# Editing a nanobody against a Thermosipho thioesterase-like protein

The target was the fluoroacetyl-CoA-specific thioesterase-like domain-containing protein from Thermosipho.

Target sequence: MWRKIEGISKTIDFTPDESYLWDEDDEMRNYHFVSSSSLARVAFKLGADMVKDFLPEDLISVVSEFTVKHYMPVVIGAKLVVGVRVKSVDGNMISFSGLITKDNKKVAEVEFTRVIVSRNYLRRKAVEETT

Starting nanobody, numbered sequentially along its chain: EVQLVESGGGLVKPGGSLRLSCAASGFTFSTYTMAWFRQAPGKEREFVSAINWGGNTYYADSVKGRFTISRDNAKNSLYLQMNSLRAEDTAVYYCAALRGITEGESLSPFFDYWGQGTLVTVSS

Co-folded model of the target and the binder:
Amino acid sequence: MWRKIEGISKTIDFTPDESYLWDEDDEMRNYHFVSSSSLARVAFKLGADMVKDFLPEDLISVVSEFTVKHYMPVVIGAKLVVGVRVKSVDGNMISFSGLITKDNKKVAEVEFTRVIVSRNYLRRKAVEETT
Amino acid sequence: EVQLVESGGGLVKPGGSLRLSCAASGFTFSTYTMAWFRQAPGKEREFVSAINWGGNTYYADSVKGRFTISRDNAKNSLYLQMNSLRAEDTAVYYCAALRGITEGESLSPFFDYWGQGTLVTVSS
Repeated sequence: MWRKIEGISKTIDFTPDESYLWDEDDEMRNYHFVSSSSLARVAFKLGADMVKDFLPEDLISVVSEFTVKHYMPVVIGAKLVVGVRVKSVDGNMISFSGLITKDNKKVAEVEFTRVIVSRNYLRRKAVEETT
Repeated sequence: EVQLVESGGGLVKPGGSLRLSCAASGFTFSTYTMAWFRQAPGKEREFVSAINWGGNTYYADSVKGRFTISRDNAKNSLYLQMNSLRAEDTAVYYCAALRGITEGESLSPFFDYWGQGTLVTVSS
């Protein structure tokens, strides 16, 4: 099934726009730094896109845990390279290593796990939580 | 038992051309993304070009319009045609193989197999 994705990787070119802004401080907002959480989100999305091609339509993946190491600040409009690799598959759990670079220099490392779950389970949980 | 063997490097004058080749064995060449990386003395290895198993190609900005990557799956071979060479292109060029896909520049730590490199020197 999706075990055959073990060891596969995907990379993209990525240029962050204003939606990736670090805006926790009024002064620092003016320097247009990209937030650590935004960098993690890019890696998560790339992992989701990769896994989607290997799932039957009734299954979906969700992130269950992650770690971000942010080594170097980058700004909105920077030309980045984002890559993720499947480290291992253990049942319904897929572990990823993510790497983000600018000009061949490490910007961030993102380790994360996606869990394969039923779409029906998620639909039921959403109904339960809203009633 | 996987081997990637580069050839075609040498000394060339600015403005000249070279064609690099990489012969692959020990894996199913047609299912891998293939790439060229280069490393100049004292610098980090950098992405040059990649070609996915479907034939889509990607280039570093510094080589776009001058370099052309191609592959011949029947011969298990990867090529890099380098035109309009500049002194800045001087480096050891590496052939690399990735079980995966790129939709842009590639990241060297993700590549499964590497060649030994071939030296390209662009000098008067």

All structures and changes in binding were predicted by computer, not measured at the bench.

1. With the starting design as the incumbent, or best so far, aspartate in place of Glu103, threonine in place of Gly104 and methionine in place of Phe110 lowered predicted affinity. All three sat in the binder's CDR3 loop. Phe110 had packed against target Ser9, Thr11, Gly83, Val84, Arg85 and Leu99, Glu103 had formed a salt bridge with target Lys10, and Gly104 had only grazed target Asp13. The variant could not be placed reliably, so its contacts were unknown. Flexible methionine may have covered the broad patch less well than a flat ring. The edits were discarded.

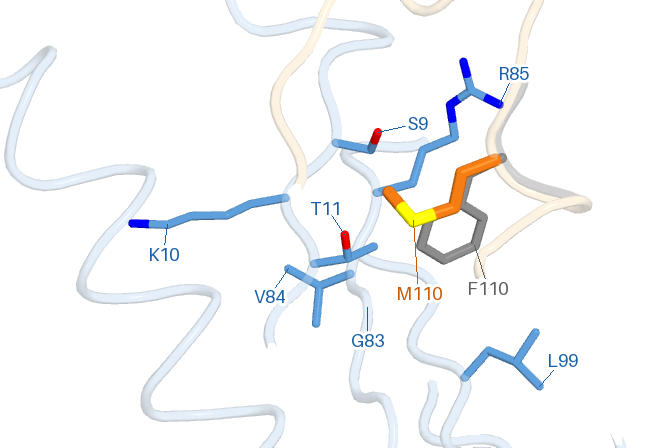
Methionine in place of Phe110, overlaid on the earlier pose near target Ser9, Arg85 and Leu99, with the old side chain gray, the new one orange and target residues blue. In every panel, a dashed line is a polar contact in that particular model; the text follows the consensus of the predictions, so the two can differ.

2. Benchmarked against the incumbent, the variant with tyrosine in place of Leu98 and phenylalanine in place of Ile101 ranked lower for predicted binding. Leu98 had hardly reached target Ser9, but Ile101 had paired its backbone with target Ser9 and Thr11 and rested against Lys10. No dependable pose emerged. Beta-branched residues such as isoleucine favor an extended backbone, so the pairing may have suffered, although crowding by either new ring was also possible. The incumbent stood.

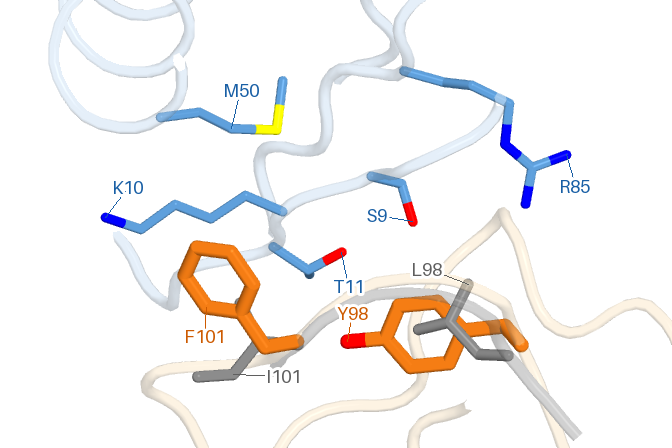
Phenylalanine in place of Ile101 and tyrosine in place of Leu98, with target Ser9, Lys10, Thr11, Met50 and Arg85.

3. This step looked at isoleucine in place of both Leu98 and Leu107. The predicted call was reduced binding. Leu98 had been marginal to the interface, whereas Leu107 had nestled against target Thr11, Val81, Leu99 and Thr101. The variant's position was uncertain, and it was dropped. Since isoleucine matches leucine in size and is similarly hydrophobic, the loss suggested that side-chain shape mattered at one or both sites.

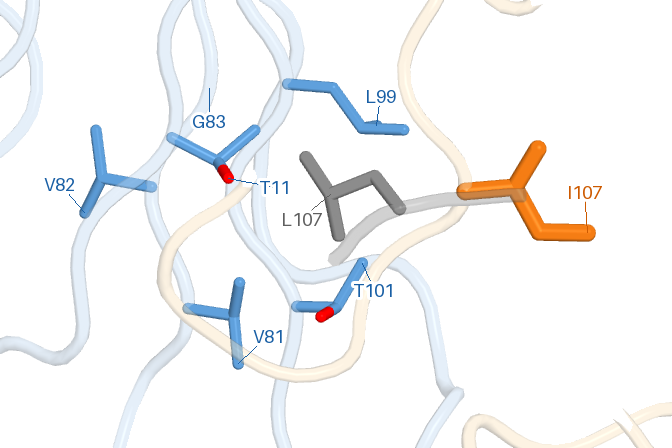
Isoleucine in place of Leu107, overlaid on the earlier pose near target Thr11, Val81, Leu99 and Thr101.

4. With the incumbent as the baseline, serine in place of Glu103, threonine in place of Glu105 and arginine in place of Leu107 lowered computed affinity. Glu105 had made backbone hydrogen bonds to target Thr11 and Asp13 while holding its negative charge close to that aspartate. No trustworthy complex was obtained. Any relief of repulsion may have been outweighed by losing the salt bridge of binder Glu103 or by bringing a charge into Leu107's largely nonpolar site. None of the edits was kept.

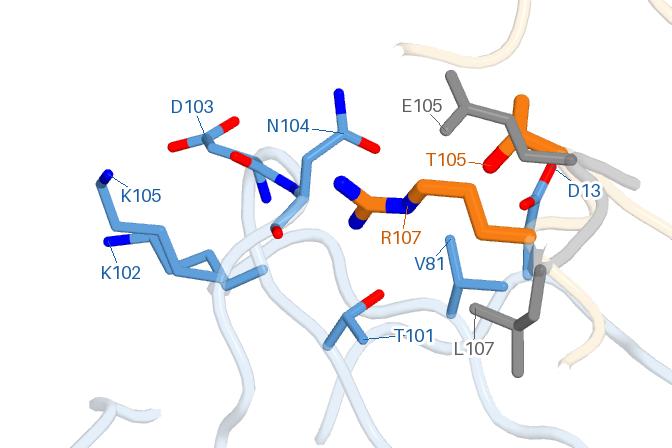
Arginine in place of Leu107 and threonine in place of Glu105, overlaid on the earlier pose near target Asp13, Val81 and Thr101.

5. Set against the incumbent, the variant with alanine in place of Leu98, tyrosine in place of Glu103 and methionine in place of Pro109 ranked lower for modelled binding. Leu98 had brushed target Ser9, and Pro109 had brushed target Arg85 and Leu99. The new contacts could not be established. Tyrosine lacked the charge to pair with target Lys10, and removing proline may have loosened the loop, but these effects were not separable. The variant was set aside.

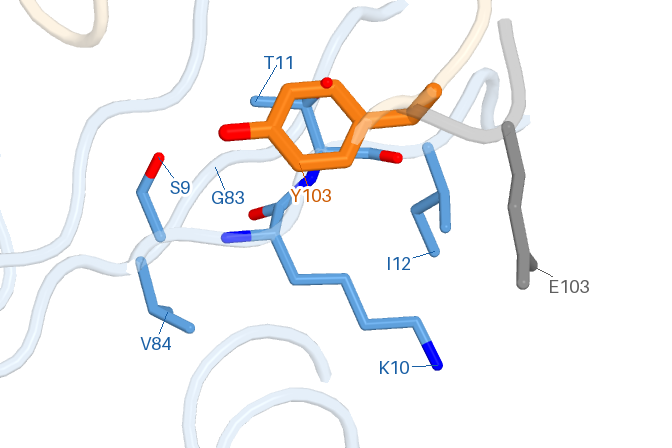
Tyrosine in place of Glu103, overlaid on the earlier pose near target Lys10, Thr11 and Ile12.

6. Next came tyrosine in place of both Arg99 and Gly104. The prediction was weaker binding. Arg99 had hydrogen-bonded to the backbone of target Lys4 and Glu6, lain against Ile8 and paired its own backbone with that of Ser9. The variant had no well-defined placement and was rejected. Tyrosine probably could not reproduce arginine's several hydrogen-bond donors, and losing glycine may also have restricted the loop's shape.

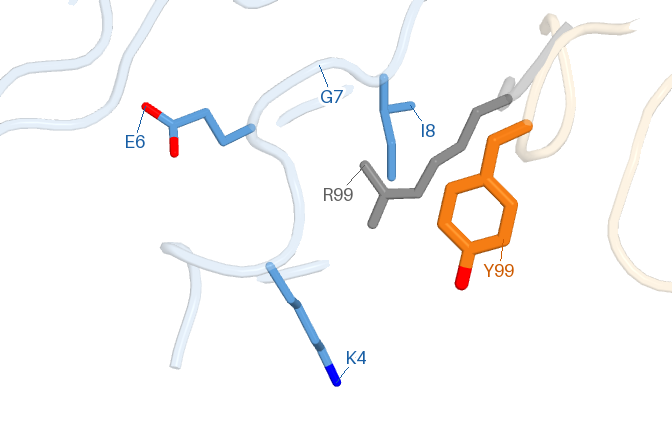
Tyrosine in place of Arg99, overlaid on the earlier pose near target Lys4, Glu6, Gly7 and Ile8.

7. Relative to the incumbent, isoleucine in place of Arg99, tyrosine in place of Ile101 and glutamate in place of Pro109 lowered predicted affinity. The first two positions had held the loop alongside target Ser9 to Thr11, while the proline had made only slight contact. No reliable structure showed what followed. Isoleucine's side chain cannot donate hydrogen bonds, so losing arginine's hold on the target backbone was one plausible cause. The incumbent remained.

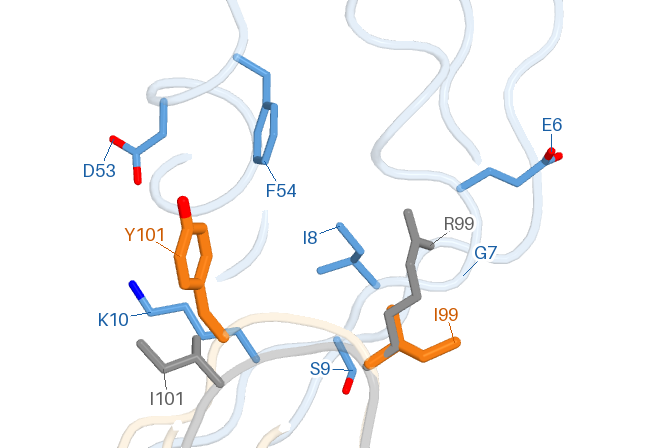
Tyrosine in place of Ile101 and isoleucine in place of Arg99, overlaid on the earlier pose near target Ile8, Ser9 and Lys10.

8. Compared with the incumbent, the variant with isoleucine in place of Thr102 and phenylalanine in place of Ser106 ranked lower for computed binding. Thr102 had hydrogen-bonded to target Thr11, which Ser106 had only skimmed. Both edits exchanged a small hydroxyl-bearing side chain for a larger hydrophobic one. Without a credible pose, lost hydrogen bonding could not be told apart from excess bulk. Neither edit was carried forward.

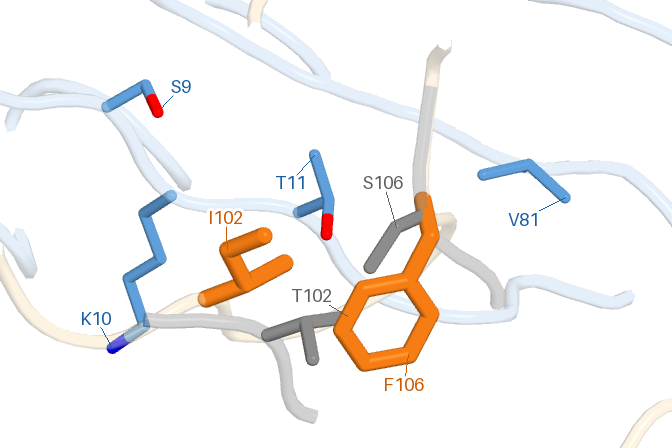
Isoleucine in place of Thr102 and phenylalanine in place of Ser106, overlaid on the earlier pose near target Thr11 and Val81.

9. This step examined isoleucine in place of Leu98 and asparagine in place of Glu105. The predicted call was reduced binding. Asparagine removed the negative charge beside target Asp13, and Leu98 had scarcely met the target, so the old contacts did not explain the result, and the new ones were unresolved. The same isoleucine edit had appeared in step 3, leaving open that it carried a cost of its own. The pair was discarded.

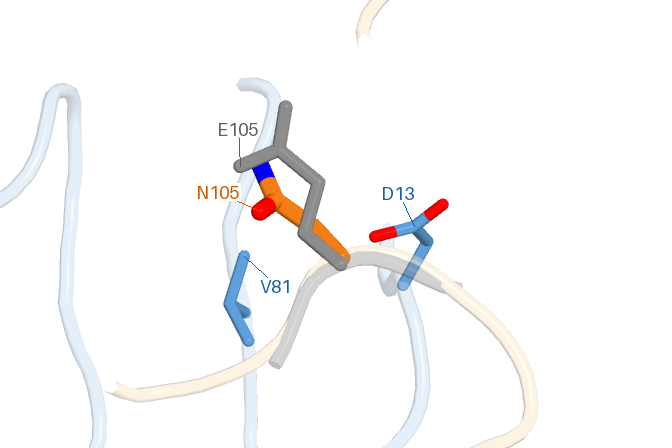
Asparagine in place of Glu105, with target Asp13 and Val81.

10. With the incumbent as the baseline, lysine in place of Arg99 and phenylalanine in place of Thr102 lowered expected affinity. Lysine kept the positive charge, but its single amino group may have spanned the backbone of target Lys4 and Glu6 less well than arginine's broad guanidinium. Phenylalanine, meanwhile, replaced a hydrogen-bond partner of target Thr11 with a bulky ring. Either could have been responsible. The variant found no convincing position and was dropped.

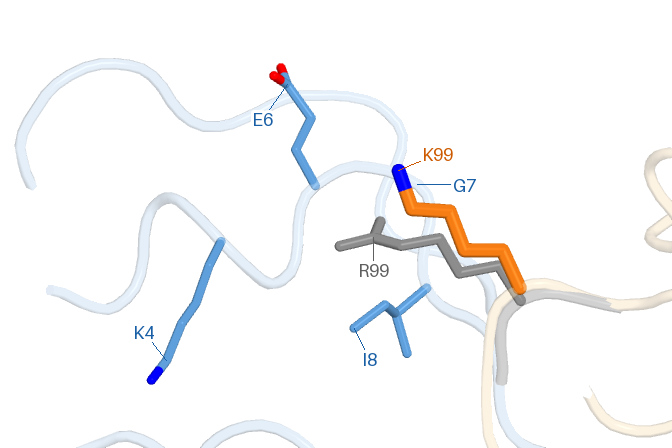
Lysine in place of Arg99, overlaid on the earlier pose near target Lys4, Glu6, Gly7 and Ile8.

11. Benchmarked against the incumbent, the variant with methionine in place of Arg99 and threonine in place of Glu103 ranked lower for predicted binding. Methionine could in principle still lie against target Ile8, but could not supply arginine's hydrogen bonds, and threonine could not form a salt bridge with target Lys10. These losses offered a likely explanation, although the complex was too uncertain to confirm it. The incumbent was retained.

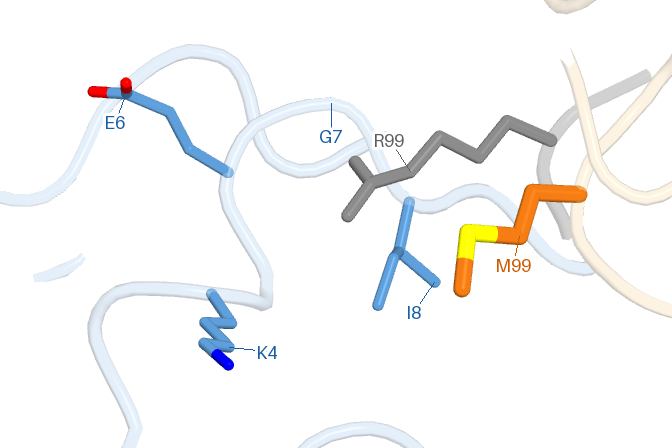
Methionine in place of Arg99, with target Lys4, Glu6, Gly7 and Ile8.

12. The next edits were isoleucine in place of Glu103 and tryptophan in place of Phe110. The computed verdict was weaker binding. Tryptophan preserved an aromatic face, but may have been too large for phenylalanine's seat over target Gly83, near Arg85 and Leu99. The charge that had paired with target Lys10 disappeared too, and no dependable pose was available to distinguish the causes. Both edits were abandoned.

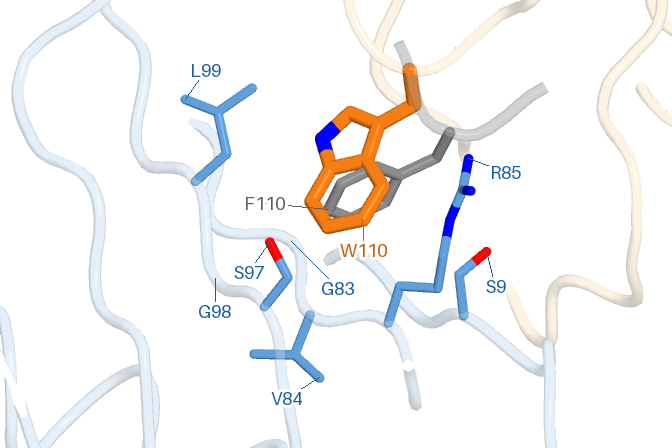
Tryptophan in place of Phe110, with target Ser9, Gly83, Val84, Arg85 and Leu99.

13. Relative to the incumbent, phenylalanine in place of Glu103 and asparagine in place of Glu105 lowered modelled affinity. The pair removed both an attraction to target Lys10 and a likely repulsion from target Asp13, and left the binder's placement in doubt. As in steps 4 and 9, neutralizing binder position 105 was not enough to yield a gain alongside other edits. The starting design remained the incumbent.

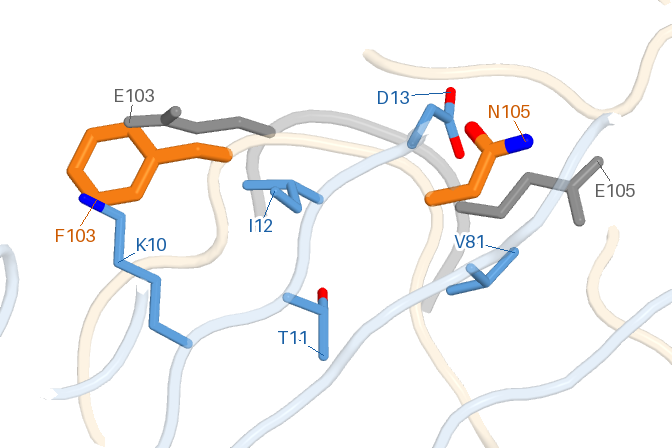
Phenylalanine in place of Glu103 and asparagine in place of Glu105, overlaid on the earlier pose near target Lys10, Thr11 and Asp13.

14. Set against the incumbent, the variant with tyrosine in place of Glu105 and alanine in place of Ser106 ranked far higher for predicted binding. Tyr105 kept the backbone hydrogen bond to target Asp13, lost the one to Thr11 and packed against Val81, while Ala106 made no lasting contact. Removing a like charge and covering a hydrophobic side chain plausibly explained the gain, though neither edit was tested alone. Binder Glu103 also lost its salt bridge with target Lys10, which suggested that the bridge was dispensable and weakened it as an explanation for earlier losses. This variant became the incumbent.

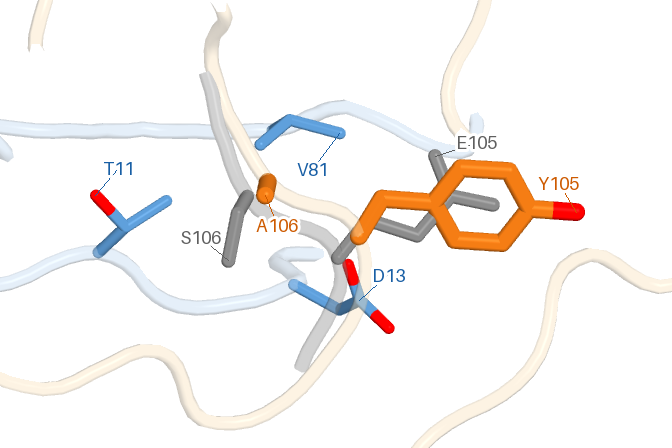
Tyrosine in place of Glu105 and alanine in place of Ser106, with target Thr11, Asp13 and Val81.

15. This step looked at valine in place of Leu98, asparagine in place of Arg99 and glutamate in place of Asp112. The predicted call was greatly reduced binding against the new incumbent. Asparagine was probably too short to reach the backbone of target Lys4 and Glu6. Asp112 had formed a salt bridge with target Arg85, and glutamate kept that charge at a longer reach, while Leu98 had little contact to lose. The variant could not be positioned with confidence and was discarded.

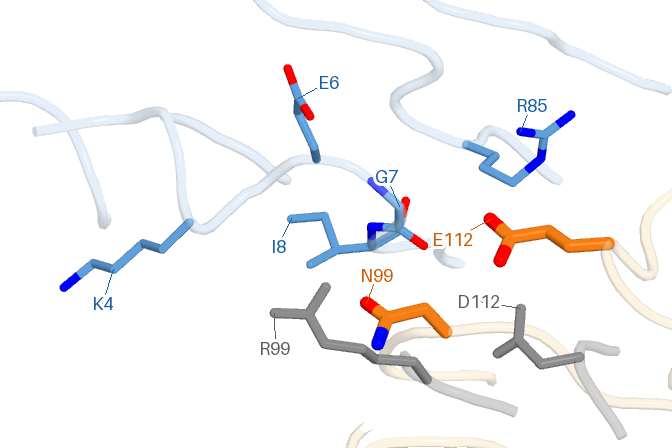
Asparagine in place of Arg99 and glutamate in place of Asp112, with target Lys4, Glu6, Ile8 and Arg85.

16. With the incumbent as the baseline, serine in place of both Trp53 and Asn56, together with valine in place of Thr102, greatly raised predicted affinity. Binder positions 53 and 56, in CDR2, had no persistent target contact before or after. Thr102 by now only grazed target Thr11, as did the similarly shaped valine. Elsewhere, binder Pro109 gained a backbone hydrogen bond to target Arg85, and binder Ile101 stopped packing against target Lys10. These contacts did not readily explain so large a gain, which may have been indirect. All three edits were kept.

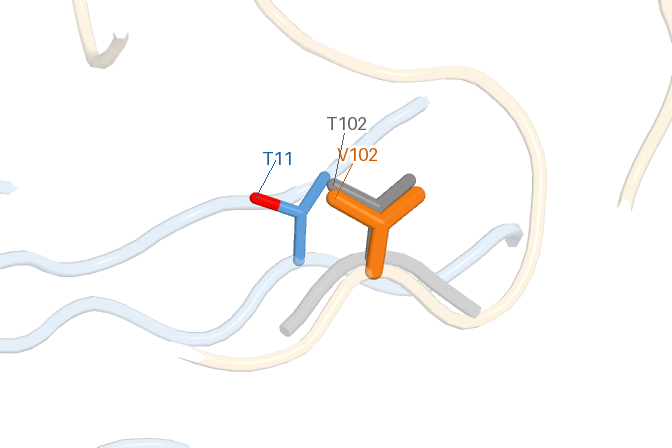
Valine in place of Thr102, with target Thr11.

The best design came from step 16 and ranked far above the start for predicted binding, with a confidently modelled interface. It carried Ser53, Ser56, Val102, Tyr105 and Ala106.

Final sequence: EVQLVESGGGLVKPGGSLRLSCAASGFTFSTYTMAWFRQAPGKEREFVSAINSGGSTYYADSVKGRFTISRDNAKNSLYLQMNSLRAEDTAVYYCAALRGIVEGYALSPFFDYWGQGTLVTVSS

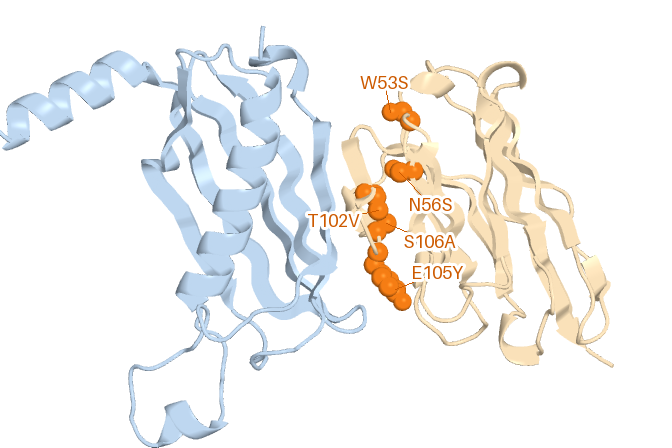
The whole final complex, with the target pale blue, the binder pale orange and side chains that differ from the start as orange spheres.

The predictions favored a CDR3 loop lying alongside the target's strand, with binder Arg99, Ile101 and Glu103 pairing backbone to backbone with target Ser9 and Thr11. At binder position 99 they favored arginine, with the reach and donors to engage the backbone of target Lys4 and Glu6. They also favored nonpolar cover for the neighboring strands: an uncharged aromatic ring at 105 against target Val81, leucine at 107 against target Val81 and Leu99, proline at 109 against target Leu99, and phenylalanine at 110 over target Gly83 to Arg85. Compact side chains were accommodated at binder positions 53, 56, 102 and 106.

The predictions argued against a negative charge beside target Asp13, bulky residues at binder positions 102 and 106, and replacing binder Arg99, Ile101, Leu107 or Phe110, even conservatively. Every variant altering binder Leu98 or Glu103 also fared worse, for less evident reasons. Because edits always came in groups, these preferences were inferences from combinations, and none was established for a single residue.